Side-chain variation in a minibinder against a Flavobacteriaceae VTC domain-containing protein

The starting design is a 67-residue minibinder that rests two helices, a strand and its C-terminal tail against a VTC domain-containing protein from Flavobacteriaceae. All structures and binding effects described here come from computation rather than measurement.

Target sequence: MATSMEKVVSNTAKSSILSEDNLRYERKYICSSAYLEDLVQNLFSNSYGFKEIFEKRRVNNVYFDDYNYNFYKQNVSGIGNREKFRLRWYGDNFSVVDKSAIEIKKKFGEVGDKITHRLDDLVLDIKSVNIYNLVEIITEKIEDNLVLKNRLQQLQPTLFNSYERRYFLSDCKKFRITLDFHQRFYDPYYTNYVASERRIEDDIVVLELKYNLNDDGEARGISQEFEYRVSRNSKYVQGIDLIKGLSF

Starting design: MKEFDWDKVSEEVELYASLFIAYLESRGIKFDRLFYDEEEGLLATDNGWYLFMNDPEMIDILYGDDF

The predicted pose of the binder on its target:
Amino acid sequence: MATSMEKVVSNTAKSSILSEDNLRYERKYICSSAYLEDLVQNLFSNSYGFKEIFEKRRVNNVYFDDYNYNFYKQNVSGIGNREKFRLRWYGDNFSVVDKSAIEIKKKFGEVGDKITHRLDDLVLDIKSVNIYNLVEIITEKIEDNLVLKNRLQQLQPTLFNSYERRYFLSDCKKFRITLDFHQRFYDPYYTNYVASERRIEDDIVVLELKYNLNDDGEARGISQEFEYRVSRNSKYVQGIDLIKGLSF
Amino acid sequence: MKEFDWDKVSEEVELYASLFIAYLESRGIKFDRLFYDEEEGLLATDNGWYLFMNDPEMIDILYGDDF
């Protein structure tokens, strides 16, 4: 049996950035957390028969950008080509990084792709790490991907965030929904961000509807059953804006 | 690891297998046989693709975090 996790988790488009037959779409909607229960009831009553599956999880990230914040700027402007670069890990204990992965999210108009590089050998307590050493610590665990290593070495940590995620699947199994809520944002350069009183909490709920390109015609029916605002919300842009608004 | 039997697995495992197959199809990956290891929570194809059902990152990728 081949090396197990890399074939599913790390499978990447080798040549063409986009494949017409296999592209996946995402549509994003936002509302206040005050309406979360109503939103869940609307999902259950939706004509597509959504059911909650999988356990709720807490998703944790640190985002990276260059010194000019070009990834942030790309995502604010809404220009067609934009990237996000992050390390992601899961668990209620935000400070303990284990079984993490580097993720590069690329978007070309409304279609996106994601590249994943797992760092199973990285175990780290963020509270114990000088933030100015974080990139070096991570890149030392990148042994066989010199391009990725060189890319990350030109970047800096710019944002930590954390949120809870719930999962919903339509009866036909074509349409996947995530709800992200209880969002927390941290400035990596505030004195002691893990123990910091500067944790920013935001009550926005983000609904993401995800499906394969071939199902886009059917997806319009689902979109019509939501009364919430269609959004280009980026958790990275939102987090940077919140942190910069609290600087000084 | 045993060959996957749709009639003998729980509804939860059936859902995982359905999502795994749909993901592979969305990537143009073809396979002939599916295997299941209940002790490890592992689904695998004959051509080396696999999913650990208790791995949240694999679940998020399976769920569509690859736009």
């Amino acid at each position: 049996m081949a090396t197990s996790m890399e074939k599913v988790v790390s499978n990447t488009a080798k040549s063409s950035i986009l494949s017409e037959d296999n592209l996946r779409y995402e549509r994003k909607y936002i509302c206040s957390s005050a309406y979360l229960e109503d939103l869940v009831q609307n999902l259950f009553s939706n004509s597509y028969g959504f059911k909650e599956i999988f356990e709720k999880r807490r998703v944790n990230n640190v985002y990276f950008d260059d010194y000019n914040y070009n990834f942030y700027k790309q995502n604010v402007s809404g220009i067609g080509n934009r990237e996000k670069f992050r390390l992601r890990w899961y668990g209620d204990n935000f400070s303990v990084v284990d079984k993490s992965a580097i993720e590069i999210k690329k978007k070309f108009g409304e279609v996106g792709d994601k590249i994943t590089h797992r760092l199973d050998d990285l175990v780290l307590d963020i509270k114990s790490v000088n933030i100015y050493n974080l990139v070096e610590i991570i890149t030392e665990k990148i042994e066989d991907n010199l391009v990725l290593k060189n890319r990350l070495q030109q970047l800096q940590p710019t944002l930590f965030n954390s949120y809870e995620r719930r999962y919903f699947l339509s009866d036909c199994k074509k349409f996947r929904i995530t709800l992200d809520f209880h969002q927390r944002f941290y400035d990596p350069y505030y004195t002691n961000y893990v123990a910091s009183e500067r944790r920013i909490e935001d009550d926005i709920v983000v609904l993401e509807l995800k499906y394969n390109l071939n199902d886009d015609g059917e997806a319009r029916g689902i979109s019509q059953e939501f009364e919430y605002r269609v959004s280009r919300n980026s958790k990275y842009v939102q987090g940077i804006d919140l942190i910069k608004g609290l600087s000084f | 690891m045993k060959e996957f039997d749709w009639d003998k697995v729980s509804e939860e495992v059936e859902l995982y297998a359905s999502l795994f197959i749909a993901y592979l199809e969305s990537r143009g990956i073809k396979f002939d046989r599916l295997f299941y290891d209940e002790e490890e929570g592992l689904l695998a194809t004959d051509n080396g693709w696999y999913l650990f059902m208790n791995d949240p990152e694999m679940i998020d990728i399976l769920y569509g975090d690859d736009f």

The binder's first helix lies against target Ile53, Phe54 and Leu169, while its third strand meets the target's N-terminal segment. Its second helix and tail present acidic side chains to a surface rich in arginine and lysine. Each mutant is made from, and compared with, the parent, meaning the best design so far. Mutated residues always belong to the binder.

1. Ile29→Val alters a loop residue with no steady contact, and Pro56→Asn replaces a proline resting on target Arg57 and Tyr90. The mutant's predicted affinity sinks far below the parent's. No reliable pose emerges. Proline may steady the entry to the second helix, although its contribution is not isolated.

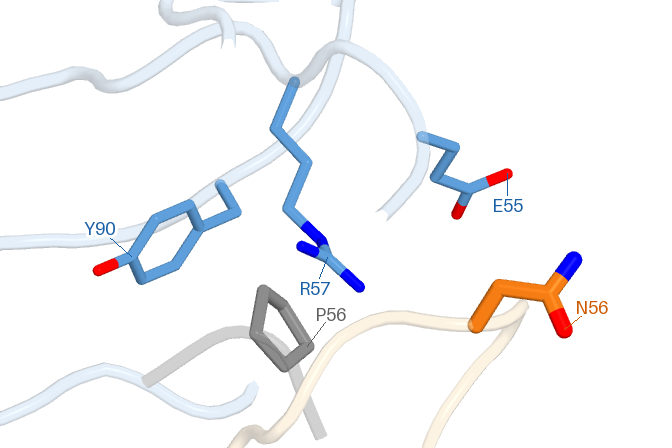
Pro56→Asn is overlaid on the parent's pose near target Arg57 and Tyr90, with the old side chain gray, the new one orange and target residues blue. Each close-up shows one of several predicted models, with close polar atoms joined by dashes; only those that persist from model to model count as bonds in the text.

2. Glu57→His and Asp60→Tyr remove two acids from the second helix. The former pairs with target Arg118; the latter pairs with target Arg165 and hydrogen-bonds to Tyr90 and Tyr167. The model says the mutations greatly weaken the interface. It cannot place the binder confidently, plausibly because neither replacement complements these arginines.

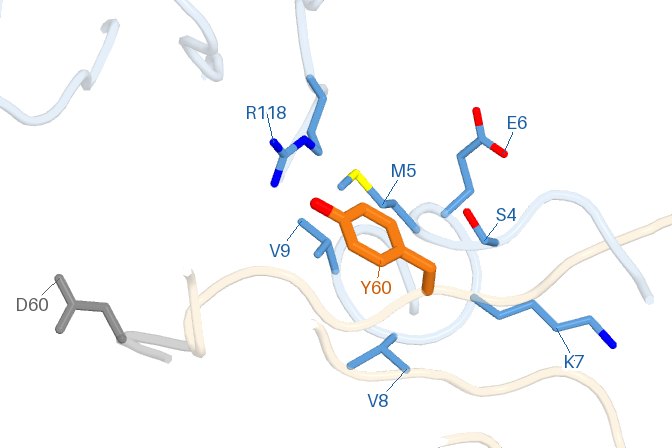
Asp60→Tyr is overlaid on the parent's pose, with target Ser4 through Val9 and Arg118.

3. Tyr23→Val shrinks a first-helix residue lying against target Arg24, while Asp60→Ile removes the partner of target Arg165. From what the model says, binding likely diminishes sharply. The pose is uncertain, but isoleucine can reproduce neither the charge nor the hydrogen bonds of aspartate, which may explain the loss.

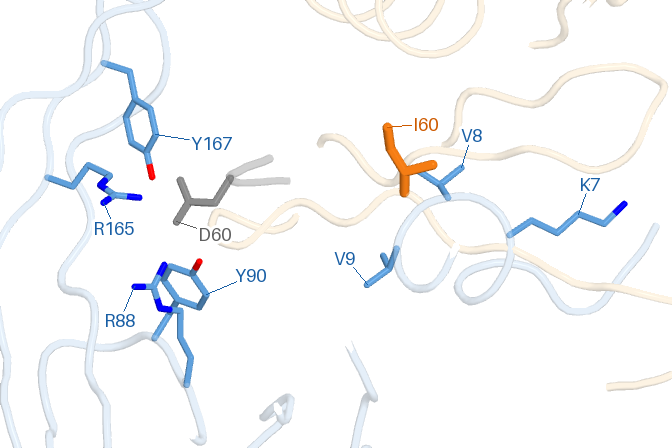
Asp60→Ile is overlaid on the parent's pose near target Arg88, Tyr90, Arg165 and Tyr167.

4. Glu57→Ser removes the salt bridge to target Arg118, and Gly64→Asp adds a side chain where the tail grazes target Arg24, Arg176 and Lys210. The computed verdict is greatly reduced binding. No dependable complex forms in the model. Despite its basic surroundings, the tail may need glycine's smallness or flexibility.

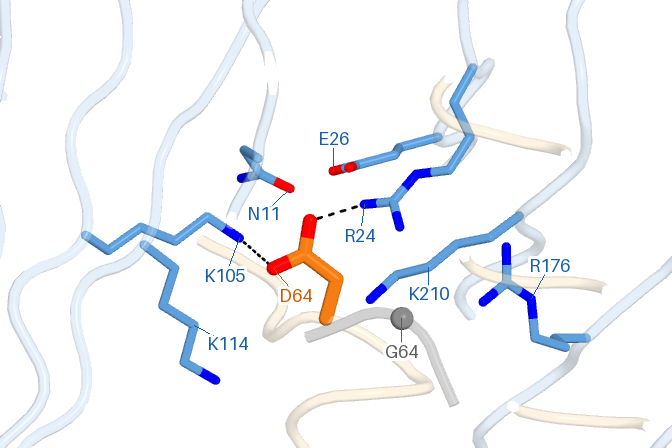
Gly64→Asp appears among target Arg24, Lys105, Lys114, Arg176 and Lys210.

5. Phe52→Val trims a third-strand residue touching target Met5, and Pro56→Leu replaces the ring against target Arg57 and Tyr90. Predicted affinity falls far below that of the parent. With no trustworthy pose, lost aromatic packing and a looser loop are both only possibilities.

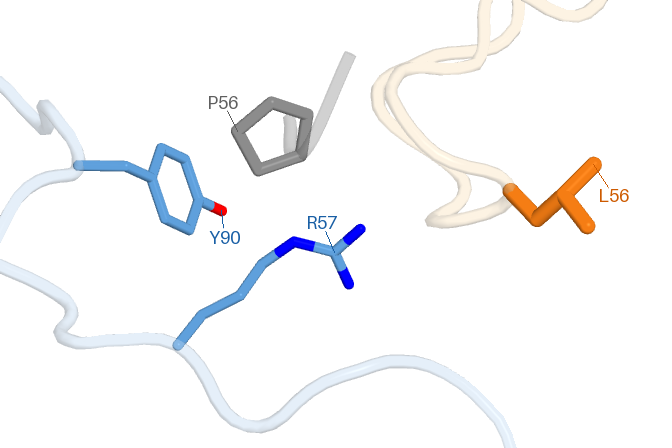
Pro56→Leu is overlaid on the parent's pose beside target Arg57 and Tyr90.

6. Tyr23→Arg changes the neighbor of target Arg24, while Asp55→Asn neutralizes a loop residue paired with target Arg118. According to the model, the interface weakens severely. The binder's placement is unresolved; adding a positive charge while removing a negative one probably suits this basic surface poorly.

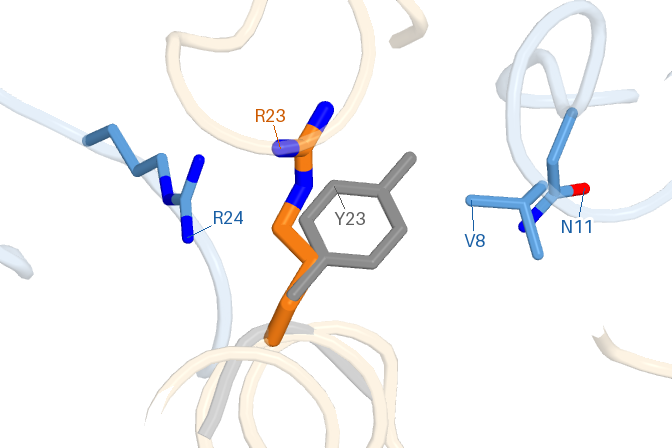
Tyr23→Arg is overlaid on the parent's pose near target Val8, Asn11 and Arg24.

7. Leu19→Asn replaces a first-helix side chain nestled against target Phe54 and Leu169, and Pro56→Asp alters the contact with target Arg57 and Tyr90. The model suggests that binding drops steeply. Again it finds no convincing pose. Asparagine probably fits the hydrophobic patch badly, and losing proline may add to the cost.

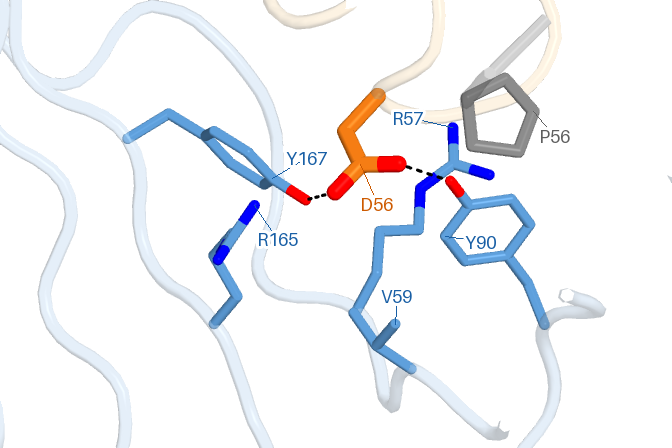
Pro56→Asp is shown with target Arg57, Tyr90, Arg165 and Tyr167.

8. Ser26→Glu lengthens a first-helix residue whose backbone hydrogen-bonds to target Asn22. Glu57→Ser removes an acid that pairs with target Arg118 but also lies near target Glu103. The predicted verdict is improved binding, and this mutant becomes the parent. Binder Glu26 forms salt bridges with target Arg24 and Arg176 and a backbone hydrogen bond with Leu23, while binder Ser57 hydrogen-bonds to target Arg118. New charge pairing and relieved repulsion may both contribute. Since serine is tolerated here, Gly64→Asp becomes the likelier liability in mutant 4.

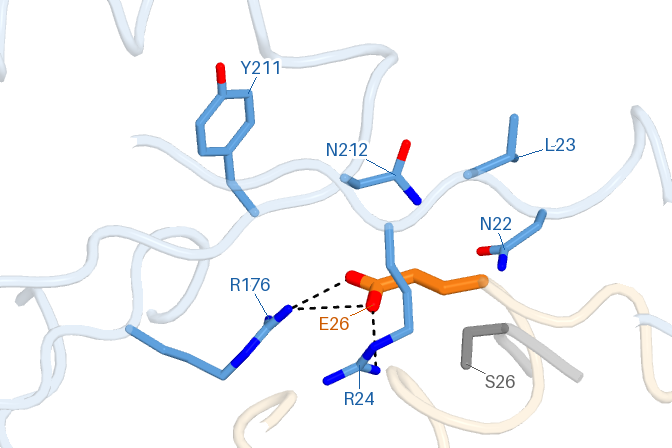
Ser26→Glu is shown with target Asn22, Leu23, Arg24, Arg176 and Asn212.

9. Tyr16→Ile replaces a first-helix ring against target Phe54, and Leu51→Ile changes a strand residue with no lasting contact. The mutant's modelled affinity sinks below the parent's. Binder Ile16 still touches target Phe54, but the binder's Leu62 loses its backbone bond to target Arg24. The β-branched replacements may subtly alter how the binder sits.

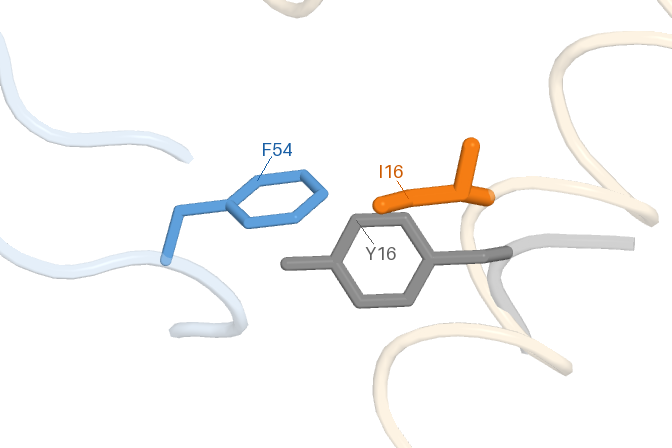
Tyr16→Ile appears beside target Phe54.

10. Glu26→Asp shortens the partner of target Arg24 and Arg176, and Phe67→Pro replaces the terminal ring on target Lys105. The model says the pair greatly weakens the interface. Binder Asp26 keeps the bridge to target Arg176 but not Arg24, and the proline lies against target Tyr163 and Lys235 instead. Shorter reach or a redirected tail could be responsible.

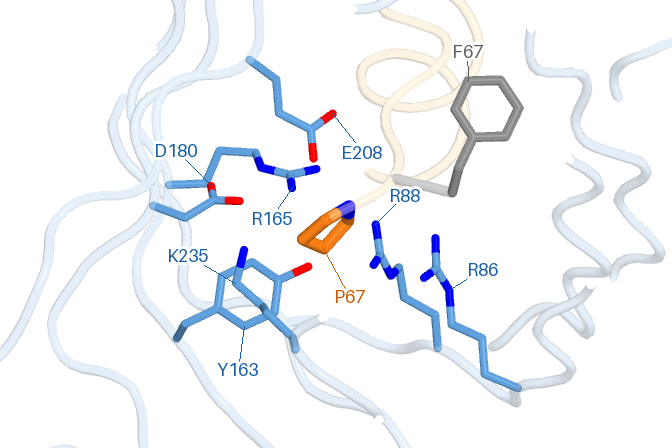
Phe67→Pro is shown near target Tyr163 and Lys235, with the parent overlaid on the new pose.

11. Tyr16→Phe removes the hydroxyl from the ring on target Phe54. Asp66→Leu replaces a tail acid paired with target Lys235 and close to Glu208. From the model, binding likely diminishes greatly. The pose shifts, the new leucine meets target Arg176, and binder Phe16 and Leu19 both leave target Phe54. A hydrophobic residue may draw the tail out of its charged site.

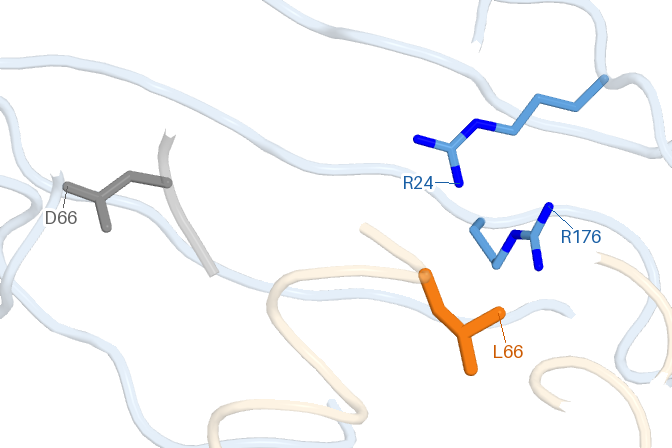
Asp66→Leu is shown near target Arg24 and Arg176, with the parent overlaid on the new pose.

12. Leu19→Gln changes the residue on target Phe54 and Leu169, while Leu62→Asn changes a second-helix residue whose backbone bonds to target Arg24. The computed verdict is much poorer binding. No pose is secure. As in mutant 7, an amide probably substitutes poorly for leucine's hydrophobic packing.

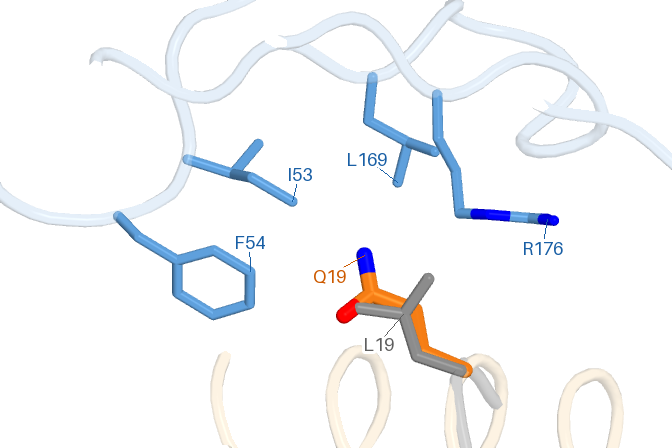
Leu19→Gln is overlaid on the parent's pose near target Ile53, Phe54, Leu169 and Arg176.

13. Tyr16→Phe, at the contact with target Phe54, now accompanies Tyr50→Arg, at a strand position that only brushes target Val8. Predicted affinity rises above the parent's, and both mutations are carried forward. In a shifted pose, the phenylalanine stays on target Phe54 and the arginine skims target Glu6 and Val8. Binder Leu15 reaches target Phe54, while binder Glu26 gains a bond to the backbone of target Asn212 and loses its Arg24 salt bridge. The benefit may come from this resettling, and it points to Asp66→Leu as the likelier problem in mutant 11.

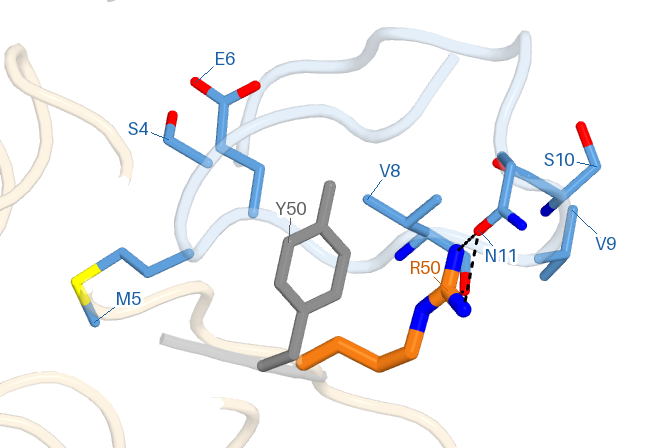
Tyr50→Arg is shown with target Ser4, Met5, Glu6 and Val8.

14. Glu26→Gln neutralizes the partner of target Arg176, and Asp66→Gln an acid now only loosely touching target Arg86, Lys105 and Lys210. The model reports a far weaker interface. It settles on no clear pose, suggesting that polarity cannot replace negative charge at one or both positions.

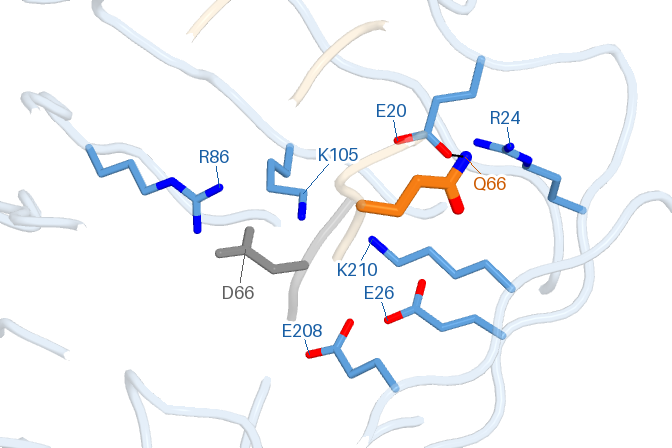
Asp66→Gln appears among target Arg24, Arg86, Lys105, Glu208 and Lys210.

15. Glu26→Ile removes the acid paired with target Arg176, while Arg50→Trp replaces the side chain skimming target Glu6 and Val8. By the model's account, binding likely declines sharply. The tryptophan lies against target Ser4 and Met5, but the isoleucine retains only packing with target Asn212. The lost salt bridge and hydrogen bonds probably outweigh any aromatic gain.

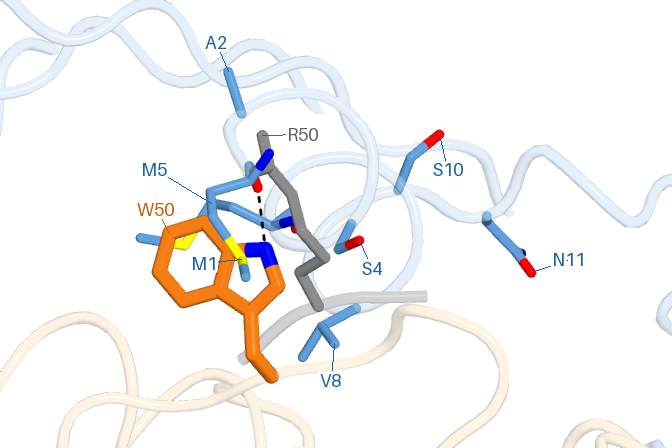
Arg50→Trp is shown with target Ser4, Met5 and Val8.

16. Tyr23→Ile changes a residue with no steady contact in this parent, and Ile61→Val shortens a second-helix residue touching target Met5. The predicted verdict is greatly reduced binding. The new isoleucine grazes target Arg176, the valine loses contact, and several first-helix contacts disappear. Both positions may help seat the helices, though the contacts hardly explain so large a loss.

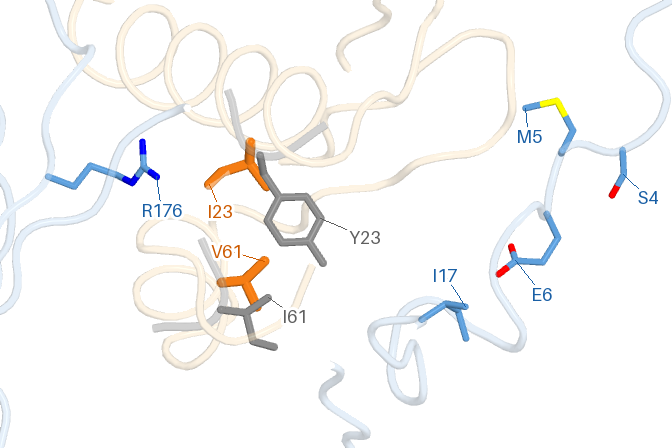
Tyr23→Ile and Ile61→Val are shown with target Met5, Ile17 and Arg176.

17. Phe20→His alters a first-helix residue that now lacks a stable contact, and Phe67→Tyr adds a hydroxyl to the residue whose backbone bonds to target Lys84. Computed affinity drops far below the parent's. The binder shifts, the tyrosine meets target Gly112, and binder Glu26 loses its backbone bond with target Leu23. Added polarity may disturb either the binder's own packing or its tail placement.

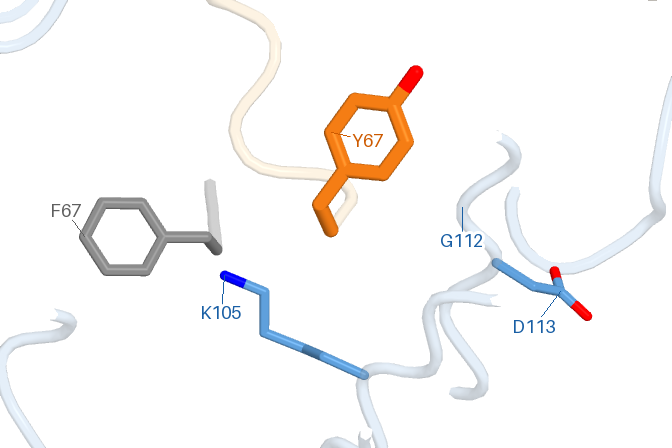
Phe67→Tyr is shown near target Lys105, Gly112 and Asp113, with the parent overlaid on the new pose.

18. Glu40→Asn, in a loop, and Met58→Val, in the second helix, change residues that make no consistent target contact in this parent. The model says they strengthen the interface, and both are kept. Neither new residue engages the target. Binder Ile61 gains contact with target Val8, while binder Leu15, Phe16 and Leu19 lose target Phe54. These contacts do not explain the improvement.

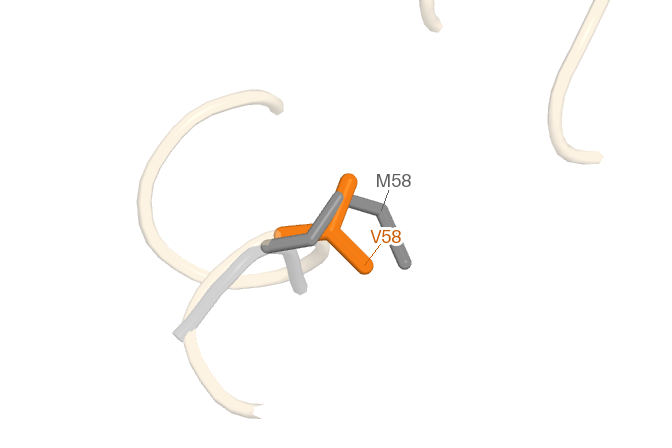
Met58→Val is shown with no target residue near enough to draw.

Mutant 18 is the best design overall and is predicted to bind far better than the start, with a confidently modelled interface. It carries Tyr16→Phe, Ser26→Glu, Glu40→Asn, Tyr50→Arg, Glu57→Ser and Met58→Val.

Final design: MKEFDWDKVSEEVELFASLFIAYLEERGIKFDRLFYDEENGLLATDNGWRLFMNDPSVIDILYGDDF

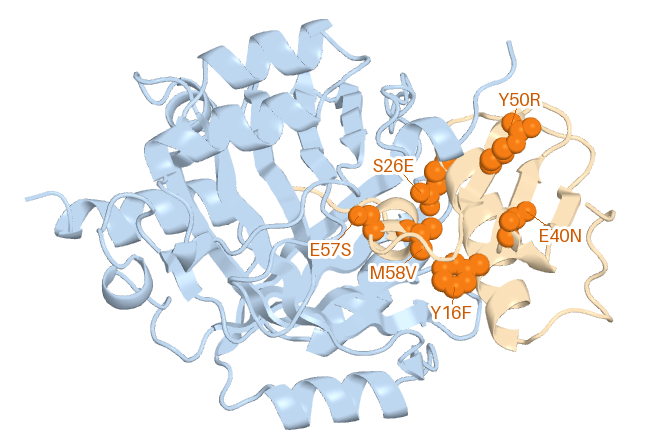
The final complex shows the target in pale blue and the binder in pale orange, with side chains that differ from the start as orange spheres.

The predictions favor well-placed acids against this target's basic surface, although paired mutations leave individual contributions inferred. Binder Glu26 reaches target Arg176. Binder Asp60 pairs with target Arg57, Arg88 and Arg165 and hydrogen-bonds to Tyr90 and Tyr167. In the binder's tail, Asp65 engages target Arg86, Arg88 and Arg165, and Asp66 engages target Arg24 and Lys105. At binder position 57, near target Glu103, a small neutral hydrogen-bonding residue appears sufficient.

Around these charges, the favored binder keeps hydrophobic or aromatic side chains: Leu19 on target Leu169, Ile59 on target Phe54, Ile61 on target Val8 and Val9, Tyr63 on target Ile53 and Tyr167, and Phe67 on target Lys105 and its neighbors. It also retains Pro56 and Gly64, probably for backbone shape. The predictions argue against neutralizing binder positions 26, 55, 60 or 66, shortening 26 or 61, replacing the tyrosine at 23, or making 19, 20 or 62 polar.